Interviewer: What chemical problem does this site on the Roseibium NIPSNAP family protein pose?

Designer: It mixes charged side chains and polar amides with nonpolar surface across helices, strands and loops. A binder has to cover the greasy parts while finding partners for the polar groups it takes out of water. Every structure and binding effect discussed here is computed, not measured.

Interviewer: The target sequence is: MLYDHRTYTCRPGTIKKHLKLYGEHGYDVQRKHLGQPVVYGAVESGNVNSYVHIWVYKDAADRAQRRAALGADPAWQAYLTKSADAAFLVSQVNQLMLPTAFFDPSET

The starting nanobody is: EVQLVESGGGLVQTGDSLRLSCAASGSISNIKLAAWFRQAPGKQRELVARVQSDGSTKYADFAKVRFTISRDTAKQTVYLQMSSLRPEDTAVYYCAVIASDDWYWGQGTQVTVSS

Backbone model:
């Protein structure tokens, strides 16, 4: 199991517009290739201009293969172009994580 | 880890020209879109220009006349030619590309335009 924890930050006042753009043009194609995300949520307190999404893979090879398929999809490329033109997004950070021995994700 | 590296920034005078360059520190395949952004002191980052793999471009209104984005696909390099520079163009300029499935961001290069 390999988790990819991603934090994306938008310009102040634009996160709702950005998430609308993503929900309309990006979410379905990203799920098609990466599967159901573990978490997808807007930050409610703290840096409220950010959102967090977590994806799960079998291993690094699975992540590389599924992300390559996503990147080749014209619908995903079209979403990324719309995102670039809108310029809502100002940073992206990710952390690859391994599950701890005591954590069983099937129990939640 | 592949990183974008911007160069060509510096201190110039009003009316001068600069050419910014952006190159990858390693191999990046299938660049679909390249863009320049800028962030002036106390302001938010804004799009300056972008170019897609088919050659189509988009410019911010302030850049349409004075700036030209281009790319050299053989060298995997993105350029921003800036002419008739003004003090309000003073900012950190960031290169970004879309490759495969995500954005790759540079660390920025400072452009300072004095009167």
């Amino acid at each position: 199991m390999l988790y990819d924890h991603r934090t994306y930050t938008c310009r102040p006042g634009t996160i709702k517009k950005h998430l609308k753009l993503y929900g309309e043009h990006g979410y379905d194609v990203q799920r098609k290739h990466l599967g159901q995300p573990v978490v997808y949520g807007a930050v409610e307190s703290g840096n409220v201009n950010s959102y967090v999404h977590i994806w799960v893979y079998k291993d690094a090879a699975d992540r590389a293969q599924r992300r390559a398929a996503l990147g080749a999809d014209p619908a995903w490329q079209a979403y990324l172009t719309k995102s670039a033109d809108a310029a809502f997004l100002v940073s992206q950070v990710n952390q690859l994580m391994l599950p701890t021995a005591f954590f069983d994700p099937s129990e939640t | 880890e592949v990183q974008l590296v911007e160069s060509g920034g510096g201190l110039v005078q009003t009316g001068d020209s600069l050419r910014l360059s952006c190159a990858a520190s390693g191999s990046i395949s299938n660049i679909k879109l390249a863009a320049w952004f800028r962030q002036a002191p106390g302001k938010q980052r804004e799009l300056v220009a972008r170019v897609q793999s088919d050659g189509s471009t988009k410019y911010a209104d302030f850049a349409k006349v004075r700036f030209t984005i281009s790319r050299d696909t053989a060298k995997q390099t993105v350029y921003l030619q800036m002419s008739s520079l003004r003090p309000e163009d003073t900012a950190v300029y960031y290169c970004a590309v879309i490759a495969s499935d995500d954005w790759y961001w540079g660390q920025g290069t400072q452009v300072t335009v004095s009167s």

Numbering runs sequentially along each chain, without an antibody scheme. What does serine in place of the binder's Asp101, in CDR3, do?

Designer: It is predicted to stabilize the complex, and this mutant becomes the incumbent, the design to beat. Aspartate forms a salt bridge with target Arg67. Serine instead hydrogen-bonds to that arginine's side chain and backbone, touches target Leu70 and keeps a backbone hydrogen bond to target Trp76. A small, neutral polar group may fit this helical surface better.

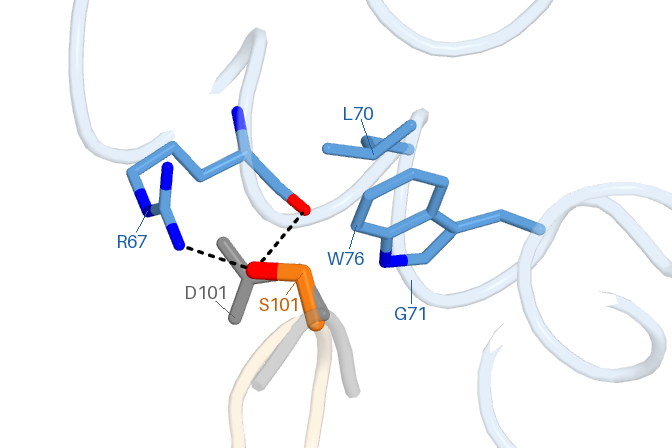
Serine in place of Asp101, with the old side chain gray, the new one orange, and target Arg67, Leu70 and Trp76 blue. Each close-up shows one of several predicted models, with close polar atoms joined by dashes; the description keeps to bonds found in a majority of the models.

Interviewer: And asparagine in place of neighboring Asp102?

Designer: That is computed to be unfavorable, so aspartate stays. Asparagine hydrogen-bonds to target Arg6 and Gln92 but gives up the salt bridges to target Arg6 and Arg67. Since the shapes are similar, the missing charge is the likely cause.

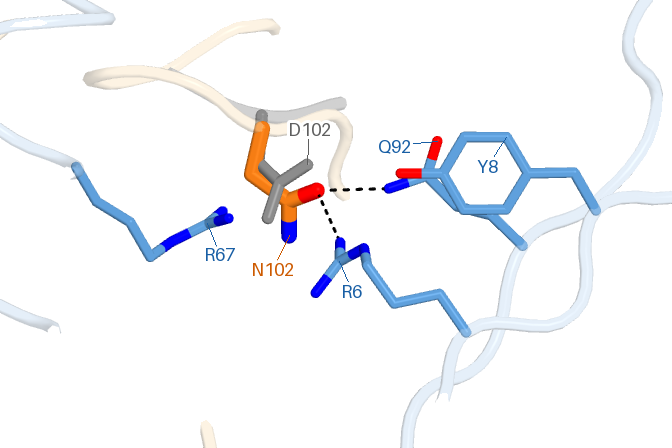
Asparagine in place of Asp102, with target Arg6, Arg67 and Gln92.

Interviewer: What about tyrosine in place of Asp102?

Designer: It is predicted to destabilize the complex greatly. No reliable pose emerges, so I can only infer that a bulky neutral ring is a poor substitute for a carboxylate between arginines.

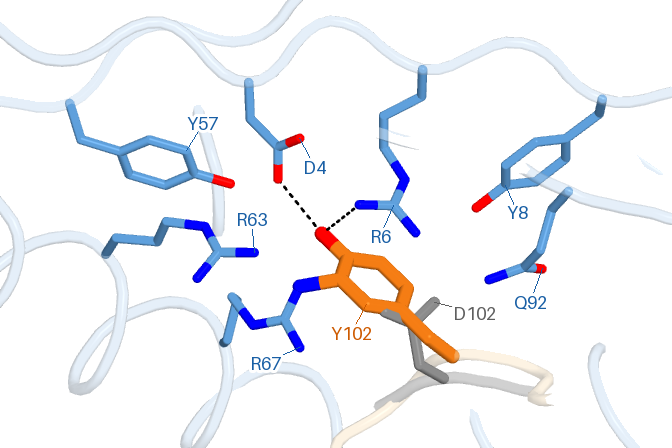
Tyrosine in place of Asp102, with target Arg6, Tyr8 and Arg67.

Interviewer: Lysine in place of the binder's Ser101?

Designer: The computed effect is strongly unfavorable, and serine remains. The mutant cannot be placed with confidence. Where serine hydrogen-bonds to target Arg67, a long, positive side chain might bring crowding and repulsion.

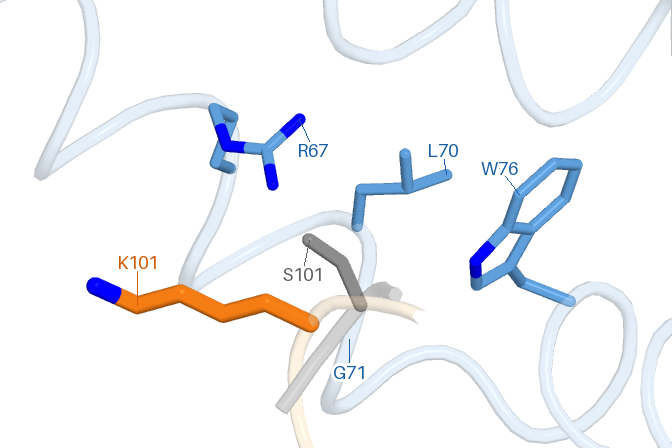
Lysine in place of Ser101, with target Arg67, Leu70 and Trp76.

Interviewer: How does leucine in place of Trp103, also in CDR3, fare?

Designer: It is computed to be favorable and joins Ser101 in the incumbent. Tryptophan rests against target Ala84, while leucine reaches both Ser83 and Ala84, perhaps fitting that helix more closely. Elsewhere, binder Lys32 gains contact with target Gln77 and binder Gln44 loses its hold on target Arg11, so the cause may not be local.

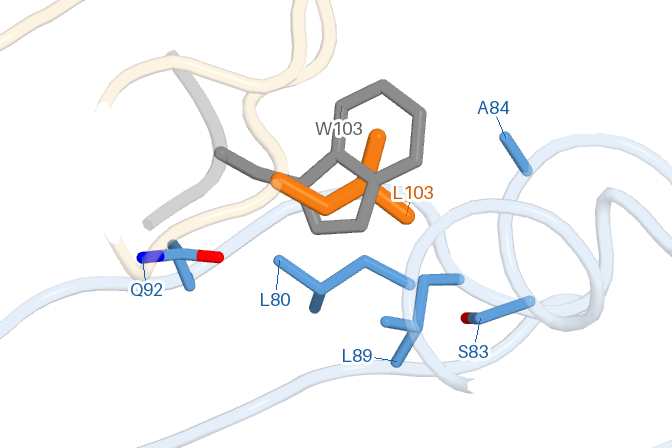
Leucine in place of Trp103, with target Ser83, Ala84 and Gln92.

Interviewer: Glycine in place of the binder's Ser101?

Designer: This is predicted to destabilize the complex and is dropped. The backbone hydrogen bond to target Trp76 survives, but serine's bond to target Arg67 and contact with Leu70 disappear. Glycine may also loosen the loop.

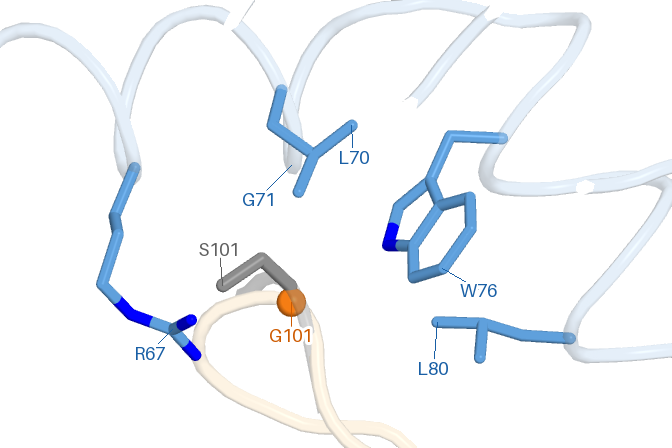
Glycine in place of Ser101, with target Arg67, Leu70 and Trp76.

Interviewer: Phenylalanine in place of the binder's Leu103?

Designer: Predicted stability is about the same, so leucine stays. The ring keeps target Ser83 and Ala84 and adds Leu80, while binder Arg45 and Trp105 lose contact with target Ala87. The gains and losses may cancel.

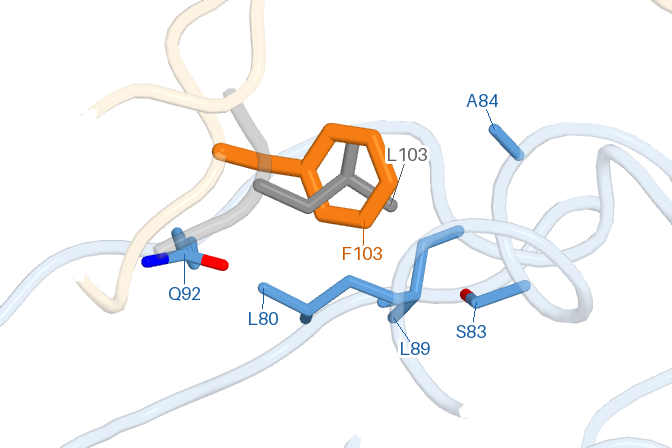
Phenylalanine in place of Leu103, with target Leu80, Ser83 and Ala84.

Interviewer: What happens with phenylalanine in place of Leu33 in CDR1, asparagine in place of Gln52 in CDR2, and phenylalanine in place of Ile98 in CDR3?

Designer: Together they are computed to be highly unfavorable, and none is kept. In the incumbent, Leu33 touches target Thr81, Ile98 touches target Leu80, and Gln52 has no steady partner. The mutant has no dependable pose. Two rings might crowd the helix, but no single mutation can be blamed.

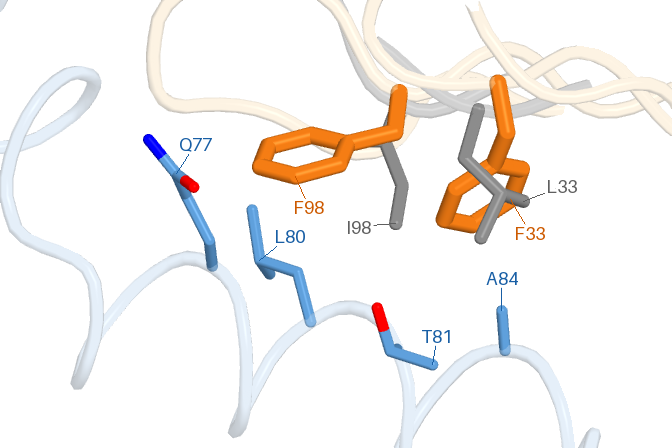
Phenylalanines in place of Leu33 and Ile98, with target Leu80, Thr81 and Ala84.

Interviewer: Phenylalanine in place of Lys32, in CDR1?

Designer: It is predicted to destabilize the complex, so the incumbent stands. Either side chain lies against target Gln77. The ring finds no new partner, and binder Ser100 loses its backbone hydrogen bond to that glutamine, which may account for the cost.

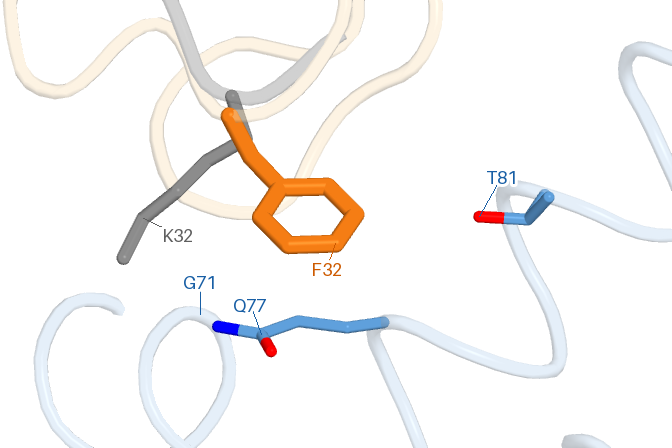
Phenylalanine in place of Lys32, with target Gln77 and Thr81.

Interviewer: What happens when the binder has phenylalanine in place of Lys32, aspartate in place of Ser100, and tryptophan in place of Leu103?

Designer: The combination is predicted to stabilize the complex greatly, and all three enter the incumbent. Phe32 now reaches target Leu80 as well as Gln77. Position 100, in CDR3, shifts its backbone hydrogen bond from target Gln77 to Arg67. Trp103 gives up target Ser83 but lies against Ala84, Leu89 and Gln92, with a backbone hydrogen bond to Gln92. Both aromatic residues fare worse in the earlier single comparisons, so the mutations seem to depend on one another, and none earns the credit alone.

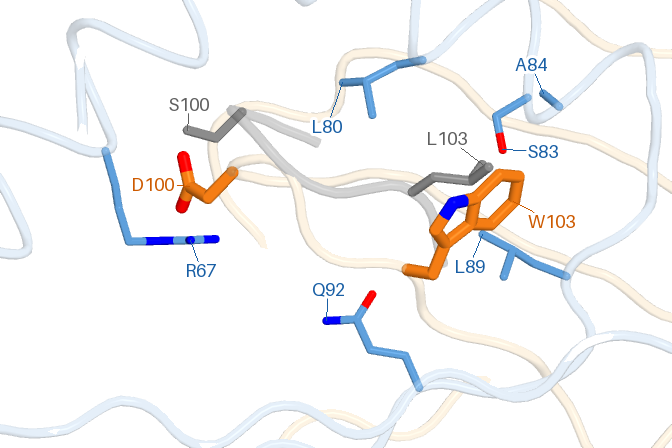
Tryptophan in place of Leu103 and aspartate in place of Ser100, with target Arg67, Ala84, Leu89 and Gln92.

Interviewer: Lysine in place of the binder's Ile98?

Designer: That is computed to be very unfavorable, and isoleucine stays. Isoleucine makes a nonpolar contact with target Leu80, whereas the mutant yields no trustworthy pose. Burying a charge against leucine is a plausible penalty.

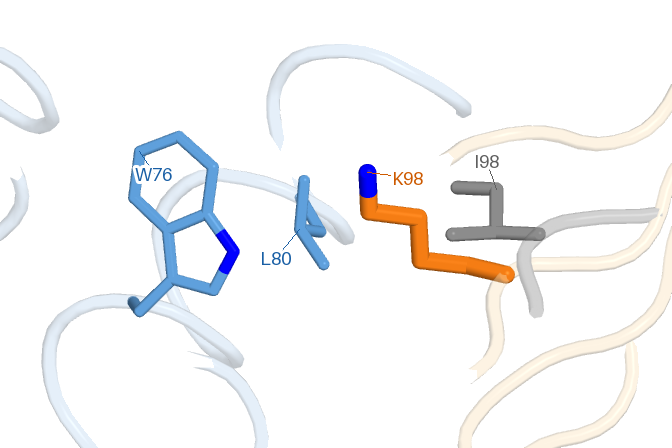
Lysine in place of Ile98, with target Trp76 and Leu80.

Interviewer: Arginine in place of the binder's Asp100?

Designer: The computed effect is roughly neutral, leaving aspartate in place. Both residues hydrogen-bond to target Arg67 through their backbone, which probably explains why reversing the charge matters so little.

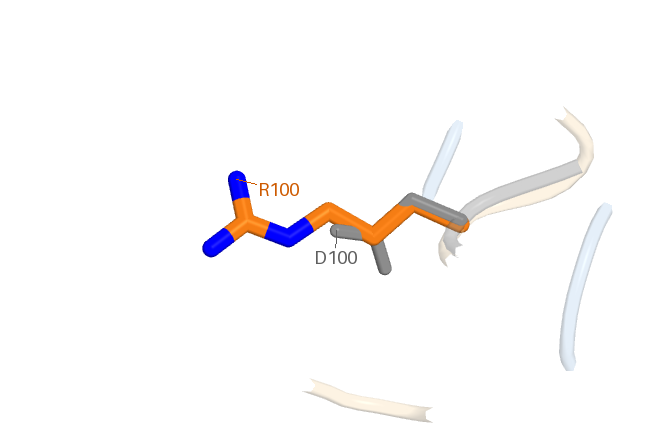
Arginine in place of Asp100, with no target residue near enough to draw.

Interviewer: Proline in place of the binder's Phe32?

Designer: It is predicted to destabilize the complex severely and is discarded. The ring's contacts with target Gln77 and Leu80 vanish, and binder Gln52 loses its hold on target Thr81. Proline may also distort the CDR1 backbone.

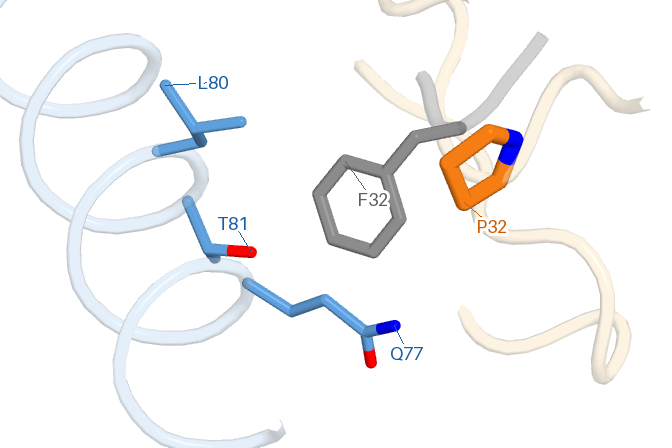
Proline in place of Phe32, with target Gln77, Leu80 and Thr81.

Interviewer: And isoleucine in place of Phe32?

Designer: This too is computed to be strongly unfavorable, so phenylalanine stays. Isoleucine touches target Gln77 but misses Leu80, and binder Trp103 stops resting against target Gln92. In this background the ring's reach seems to matter beyond simple hydrophobicity.

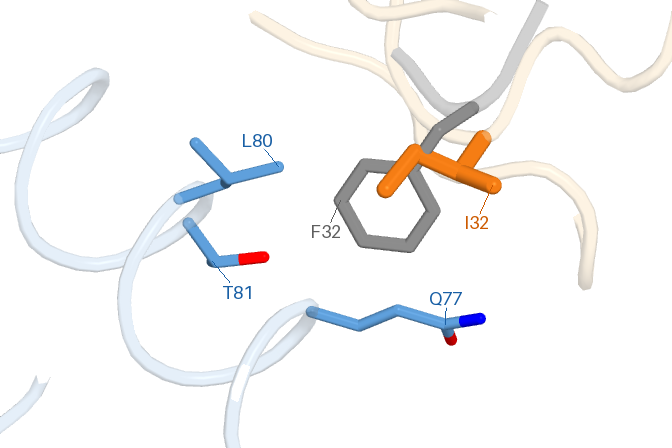
Isoleucine in place of Phe32, with target Gln77, Leu80 and Thr81.

Interviewer: What does tyrosine in place of Asp102 do in this incumbent?

Designer: Again it is predicted to destabilize the complex greatly, and aspartate remains. Tyrosine keeps a hydrogen bond to target Asn94 but loses the one to Gln92 and the salt bridges to Arg6 and Arg67. That supports a need for negative charge here.

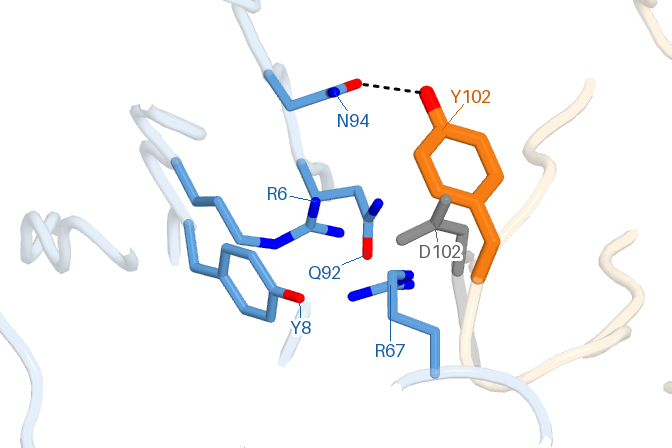
Tyrosine in place of Asp102, with target Arg6, Arg67, Gln92 and Asn94.

Interviewer: What about a binder with serine in place of Phe32, tryptophan in place of Asp100, and leucine in place of Ser101?

Designer: The set is computed to be highly unfavorable and is not carried forward. Ser32 only grazes target Gln77 and misses Leu80. Trp100 touches target Ala68 but lacks the backbone bond to Arg67. Leu101 lies against target Arg67, Leu70 and Trp76 without serine's hydrogen bond to Trp76. The added packing apparently cannot repay these losses, though the individual effects are inseparable.

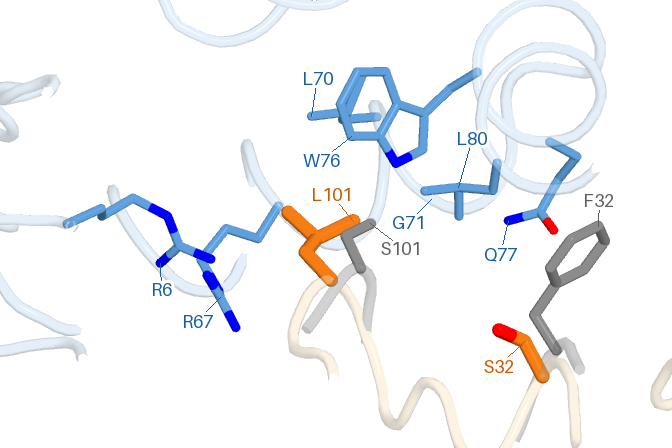
Leucine in place of Ser101 and serine in place of Phe32, with target Arg67, Trp76, Gln77 and Leu80.

Interviewer: Asparagine in place of the binder's Ser101?

Designer: Predicted stability hardly changes, so serine stays. Asparagine keeps the hydrogen bond to target Trp76 and trades packing against it for a bond to the backbone of target Arg67. Another compact, neutral polar residue seems to serve equally well.

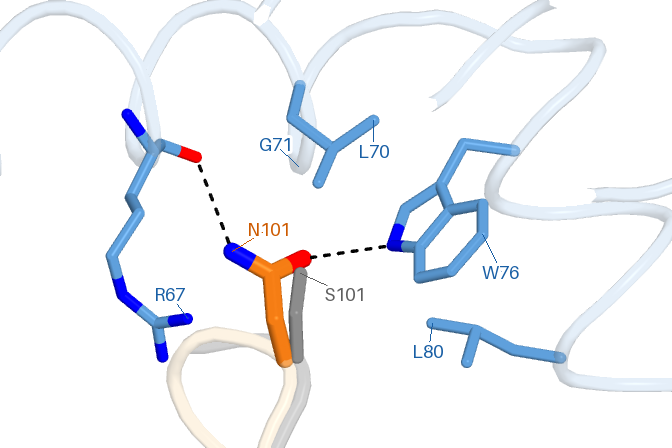
Asparagine in place of Ser101, with target Arg67, Leu70 and Trp76.

Interviewer: Which design comes out best overall?

Designer: The one with phenylalanine in place of Lys32, aspartate in place of Ser100 and serine in place of Asp101, with the original Trp103 restored. It is computed to be far more favorable than the start, with a confidently predicted interface.

Its sequence is: EVQLVESGGGLVQTGDSLRLSCAASGSISNIFLAAWFRQAPGKQRELVARVQSDGSTKYADFAKVRFTISRDTAKQTVYLQMSSLRPEDTAVYYCAVIADSDWYWGQGTQVTVSS

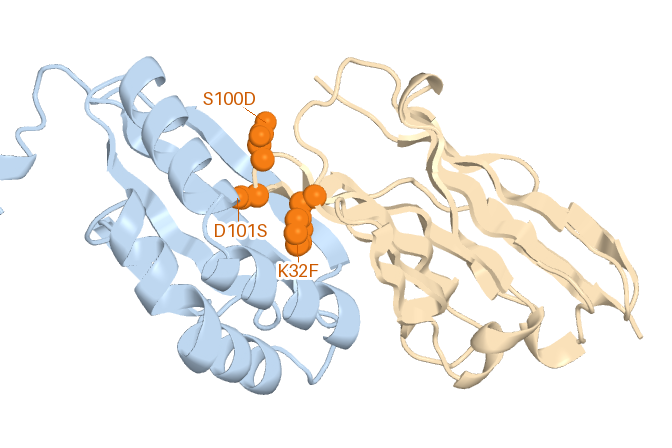
The final complex, with the target pale blue, the binder pale orange, and side chains that differ from the start as orange spheres.

Interviewer: So what does this target want from a binder?

Designer: The predictions favor aspartate at binder position 102, pairing with target Arg6 and Arg67, and a compact, neutral hydrogen-bonding residue at 101. They favor covering target Leu80 with binder Ile98 and Phe32, although that ring's advantage appears only alongside the accompanying mutations at 100 and 103. Tryptophan suits 103 in that combination, while 100 bonds through its backbone and accepts either charge.

They disfavor removing the charge at 102, placing lysine at 98 or 101, stripping 101 to glycine, and exchanging the established ring at 32 for proline or isoleucine.